# Redesigning an antibody Fv against VirK

The target is the bacterial protein VirK: MIAKKLLIALSIAVPCVSAHAGPTIRLSGLTEVENALNQGASVSVAVDLSKCAPAGTTSTPGTTRGGLRINAYRITPDGTLSFADEHATVDASGQPIWQFIRYQVKPDQTVAFSTDLFALPSYNRLAPRISYACAIDQGIAFFVERH

The starting Fv, numbered sequentially along each chain: VH: DVQLQESGPSLVKPSQTLSLTCSVTGDSIRIGSWSWIRKFPGNRLEYMGFVFFFGGTYYNPSLKSRISITRDTSKNQYYLDLNSVTTEDTATYYCANSYAEYWGQGTLVTVSA VL: DIVLTQSPATLSVTPGNSVSLSCRASQSINQRLHWYQQKSHESPRLLIKYASTLESGIPSRFSGSGSGTDFTLSINSVETEDFGMYFCQQQYGKLFTFGGGTKLEIK

All structures and outcomes here are computed predictions, and none has been tested experimentally.

## Trial 1: light N30Y and K94S

Light N30Y and K94S, within the binding region, are predicted to strongly disfavor binding. In the starting design, light Asn30 grazes target Glu34, and light Lys94 hydrogen-bonds to target Ser28. Serine may be too short to keep that bond, but the variant cannot be placed reliably, leaving the cause open. The starting design remains the current lead.

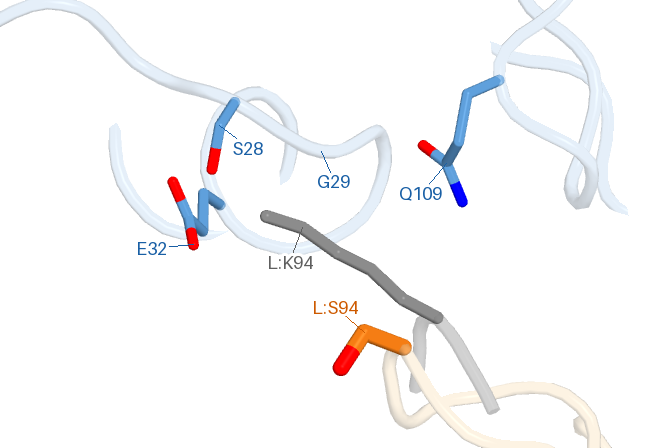
Light K94S is overlaid on the starting pose, with the old side chain gray, the new one orange, and target Ser28, Gly29, Glu32 and Gln109 blue. These views use one predicted model apiece and draw its polar contacts as dashes; the text follows the consensus of the predictions, so the two can differ.

## Trial 2: light Y50A, K94R and F96Y

The light Y50A, K94R and F96Y variant looks, in prediction, like a far worse binder than the current lead. Light Tyr50 hydrogen-bonds to the backbone of target Asp78, which alanine's side chain cannot do. The other swaps alter residues touching target Ser28, Pro107 and Asp108, so any of the three could contribute. No dependable binding geometry emerges.

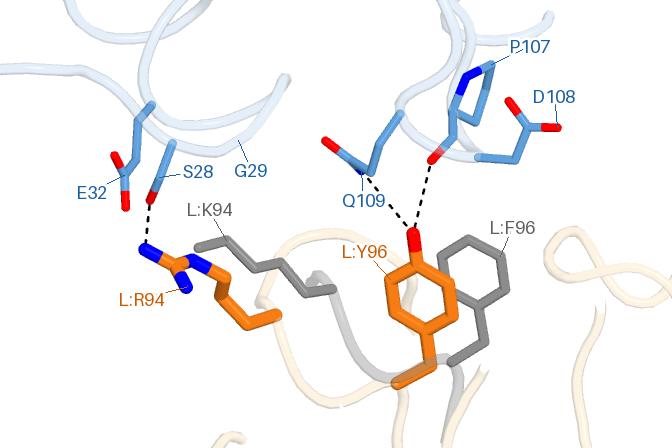
Light K94R and F96Y appear with target Ser28, Pro107 and Asp108.

## Trial 3: heavy R30V, F52N and Y99R

Predicted affinity after heavy R30V, F52N and Y99R is sharply reduced. In the current lead, heavy Arg30 only brushes the target, heavy Phe52 rests on target Gln109, Thr110 and Ala135, and heavy Tyr99 covers target Pro107 and hydrogen-bonds to Asp108. Arginine might seem a natural partner for that aspartate, but it lacks tyrosine's ring, and the modelled complex is too uncertain to show any pairing.

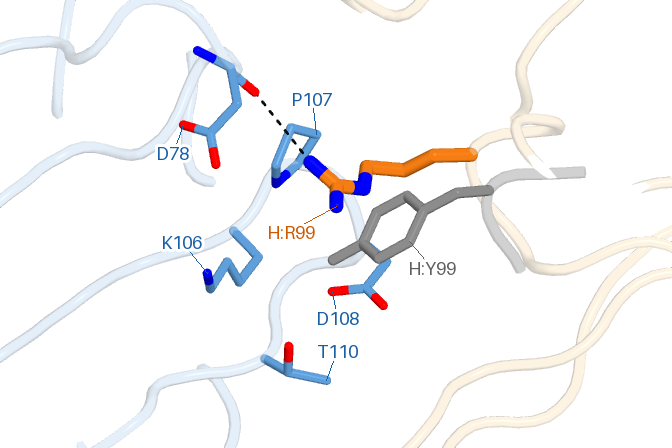
Heavy Y99R appears with target Lys106, Pro107 and Asp108.

## Trial 4: heavy F53V and G56R

Swapped into the current lead, heavy F53V and G56R boost predicted binding. Valine only skims the patch around target Ala133 that phenylalanine covered. Where glycine had no lasting contact, heavy Arg56 hydrogen-bonds to the backbone of target Ile136 and lies against Gln138. Heavy Arg30 also gains a bond to the backbone of target Pro54, and heavy Phe50 meets target Asp108.

The new polar contacts plausibly outweigh the lost packing, though neither swap is tested alone. Both carry forward.

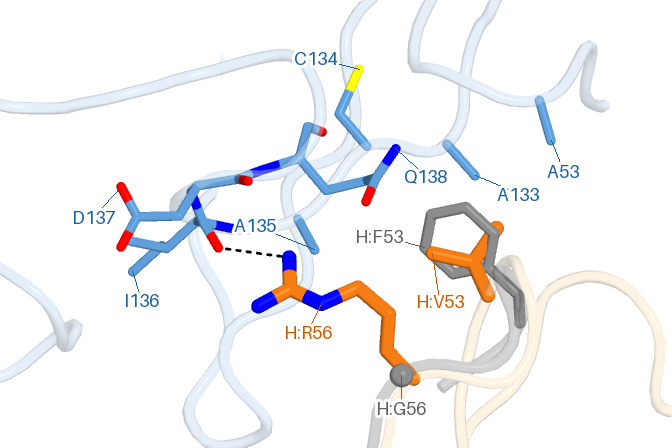
Heavy F53V and G56R appear with target Ala53 and Ala133 through Gln138.

## Trial 5: light N30T, R32N and T53M

With light N30T, R32N and T53M in place, the binder is expected to fall far short of the current lead. Light Asn30 and Thr53 make little or no contact, whereas light Arg32 forms a salt bridge with target Glu34. Short, neutral asparagine cannot replace that charge pair. This is a likely cause, though the variant has no trustworthy placement to confirm it.

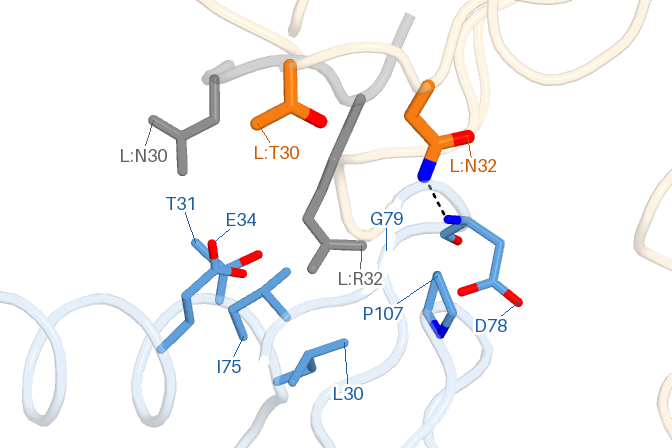
Light R32N and N30T appear with target Thr31, Glu34 and Gly79.

## Trial 6: heavy S98N and light Y50D

Heavy S98N and light Y50D together strongly disfavor modelled binding. Heavy Ser98 lightly touches target Asp108 in the current lead, and light Tyr50 lies against target Asp78 and Gly79. The new contacts are unresolved, but aspartate removes the ring and may be repelled by target Asp78.

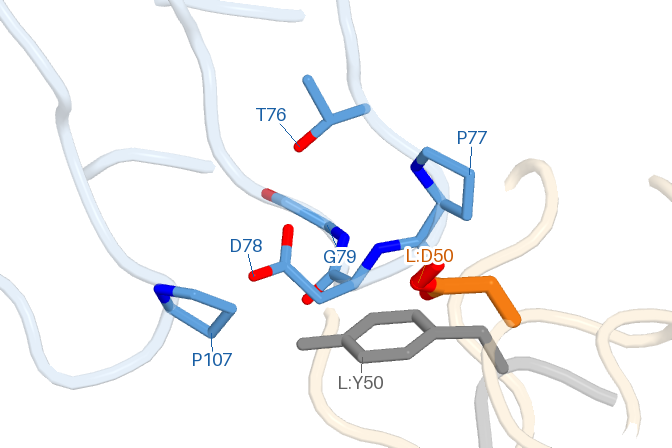
Light Y50D appears with target Pro77, Asp78 and Gly79.

## Trial 7: heavy I31D and light F96H

The heavy I31D and light F96H variant is predicted to be a much worse binder than the current lead. Heavy Ile31 sits against target Ala133, and light Phe96 skims target Pro107 and Asp108. Both replacements are more polar and may be costly to strip of water, although the variant finds no convincing fit to inspect.

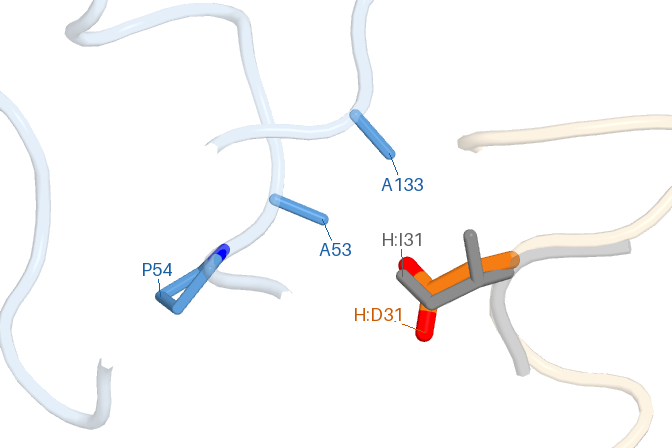
Heavy I31D is overlaid on the earlier pose with target Ala53, Pro54 and Ala133.

## Trial 8: heavy F50M and light N30L

Computed affinity after heavy F50M and light N30L is greatly reduced. Methionine keeps the contact with target Asp108, and leucine still grazes target Glu34. Elsewhere, light Arg32 loses its contact with target Thr31 and its bond to Gly79, and light Tyr50 also parts from that glycine. These modest shifts do not explain so large a drop.

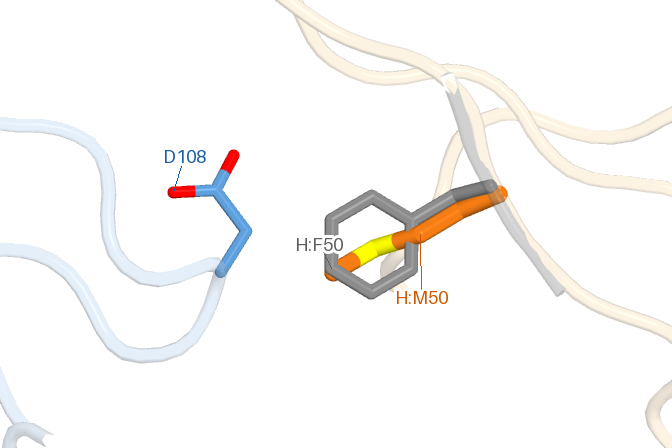
Heavy F50M appears with target Asp108.

## Trial 9: light S52T and Q91L

Introduced into the current lead, light S52T and Q91L improve predicted binding. Before and after, light position 52 has no stable contact and light position 91 just reaches target Pro107. Elsewhere, heavy Tyr58, light Tyr50 and light Phe96 gain packing against target Gln109, Pro77 and Asp108, respectively, while hydrogen bonds to the backbone of target Asp78 and Gly79 disappear.

The benefit may be indirect, through a slight resettling of the loops. Both swaps are kept.

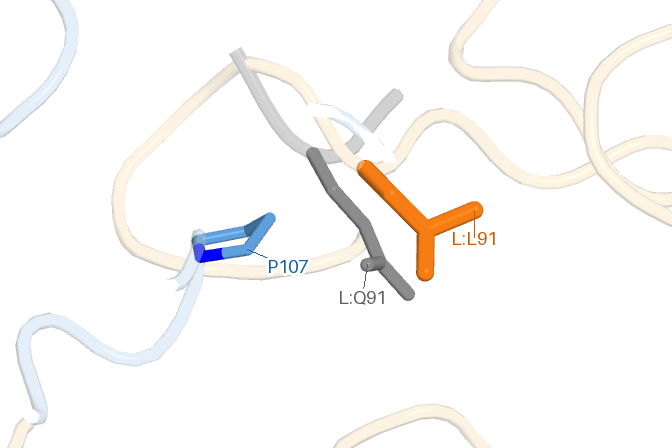
Light Q91L appears with target Pro107.

## Trial 10: light Y50H, L91Y and F96R

With light Y50H, L91Y and F96R, the binder is predicted to underperform the current lead by a wide margin. Histidine still touches target Pro77 and Asp78, and light Tyr91 adds a bond to the latter's backbone. However, light Arg96 loosens contact with target Pro107 and Asp108, heavy Phe50 leaves that aspartate, and heavy Tyr99 loses its hydrogen bonds to it. New bonds elsewhere apparently cannot offset this disruption.

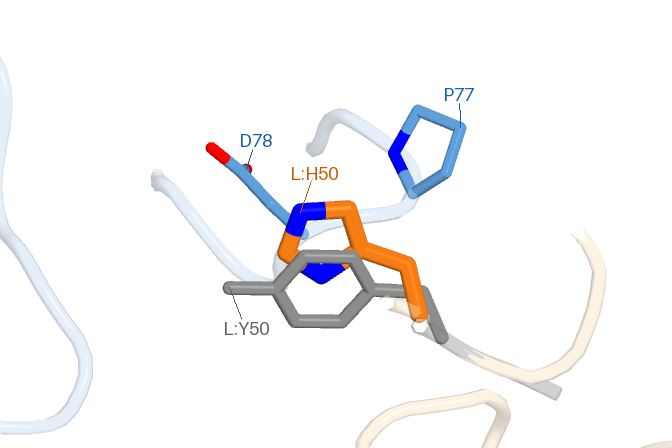
Light Y50H appears with target Pro77 and Asp78.

## Trial 11: heavy F54G and Y99G, light Q31S

Heavy F54G and Y99G with light Q31S are computed to strongly disfavor binding. Heavy Gly54 gives up packing against target Lys51 through Ala53, and light Ser31 loses a faint touch on target Pro77. Heavy Gly99 loses tyrosine's whole hold on target Pro107 and Asp108. As in the previous trial, losing those hydrogen bonds may be costly.

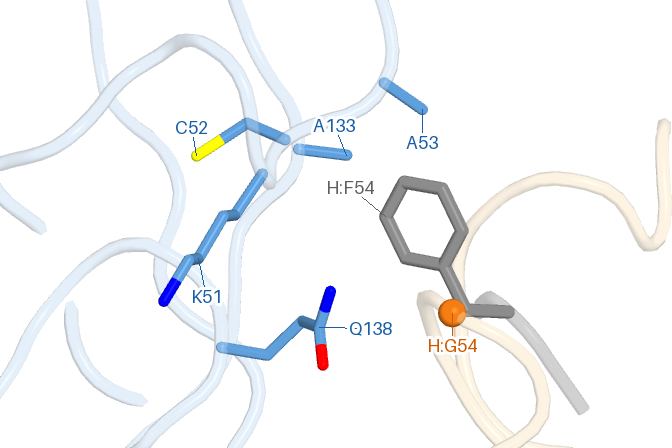
Heavy F54G appears with target Lys51, Cys52, Ala53 and Gln138.

## Trial 12: heavy F52S and F54G, light L95V

The heavy F52S, heavy F54G and light L95V variant looks like a better binder than the current lead in the prediction. Heavy Ser52 and Gly54 keep only glancing contacts, and light position 95 stays off the target. Meanwhile, heavy Arg56 gains a bond to the backbone of target Asp137, and heavy Ser98 bonds to target Asp108. Smaller side chains may let their neighbors settle closer.

All three swaps carry forward. Since heavy F54G is tolerated here, heavy Y99G becomes the likelier cause of the previous loss.

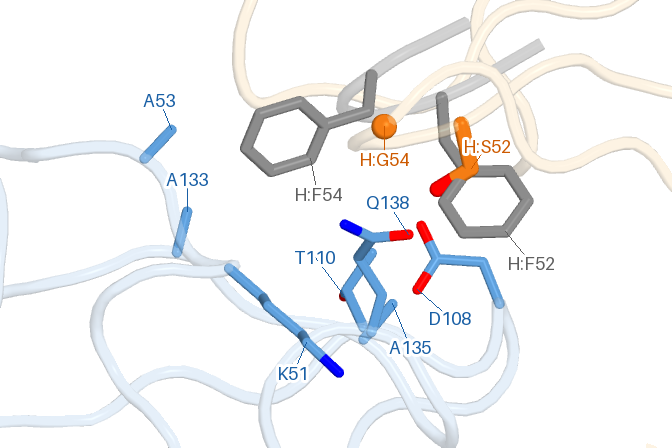
Heavy F54G and F52S appear with target Asp108, Thr110 and Gln138.

## Trial 13: heavy S52K and G54Q, light Y92Q

Expected affinity after heavy S52K, heavy G54Q and light Y92Q is far lower. The heavy swaps put long polar side chains at lightly touching positions, and the light swap removes a ring from target Thr31. Either could hurt, and no credible complex is available to distinguish them.

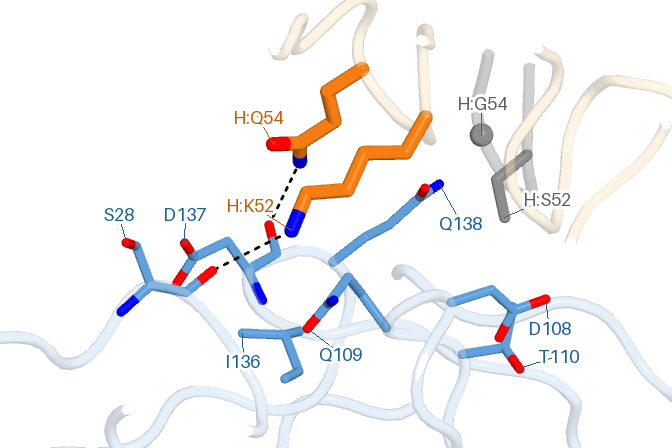
Heavy S52K and G54Q appear with target Asp108, Thr110 and Gln138.

## Trial 14: heavy R56T and Y58W

Swapped into the current lead, heavy R56T and Y58W severely impair predicted binding. Threonine is probably too short to reach the backbone of target Ile136 and Asp137 as arginine does, and tryptophan may crowd target Gln109, where tyrosine rests. The variant's own contacts remain uncertain.

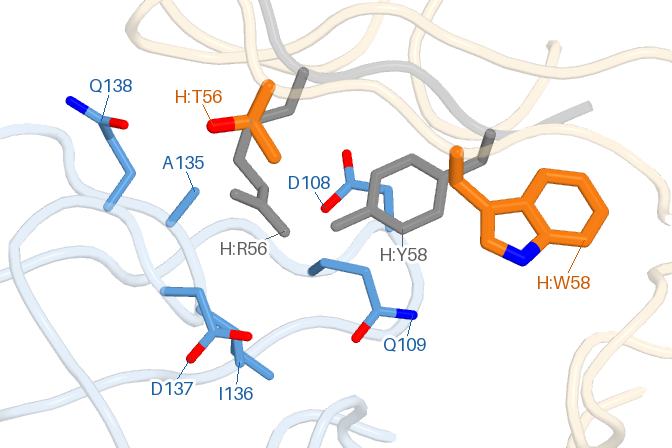
Heavy R56T and Y58W appear with target Gln109, Ile136, Asp137 and Gln138.

## The final design

The best design comes from trial 12 and is predicted to bind far better than the start, with a confidently modelled interface. It carries heavy F52S, F53V, F54G and G56R, and light S52T, Q91L and L95V.

Final sequence: VH: DVQLQESGPSLVKPSQTLSLTCSVTGDSIRIGSWSWIRKFPGNRLEYMGFVSVGGRTYYNPSLKSRISITRDTSKNQYYLDLNSVTTEDTATYYCANSYAEYWGQGTLVTVSA VL: DIVLTQSPATLSVTPGNSVSLSCRASQSINQRLHWYQQKSHESPRLLIKYATTLESGIPSRFSGSGSGTDFTLSINSVETEDFGMYFCQQLYGKVFTFGGGTKLEIK

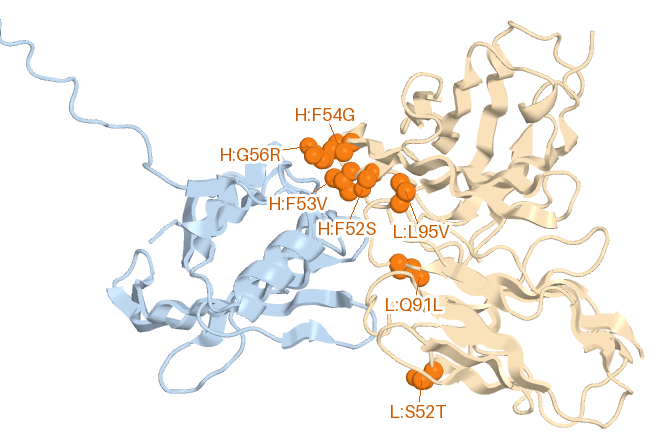
The final complex shows the target pale blue, the binder pale orange, and side chains that differ from the start as orange spheres.

## What VirK wants from a binder

The predictions favor surrounding target Asp108 with hydroxyl groups from heavy Ser33, Ser98 and Tyr99, flanked by the rings of heavy Phe50 and light Phe96. They also favor positive light Arg32 opposite target Glu34, light Lys94 reaching target Ser28, and nonpolar heavy Ile31 on target Ala133. Tyrosines at light 50, light 92 and heavy 58 supply further packing.

At heavy 52 to 54, the favored combination uses smaller side chains in place of phenylalanines, alongside a long hydrogen-bond donor, heavy Arg56, that reaches the target backbone.

The predictions argue against loosening the contacts around target Asp108, removing the salt bridge to target Glu34, or placing aspartate beside target Asp78 or Ala133. Because every trial combines swaps, these preferences for individual positions remain inferences.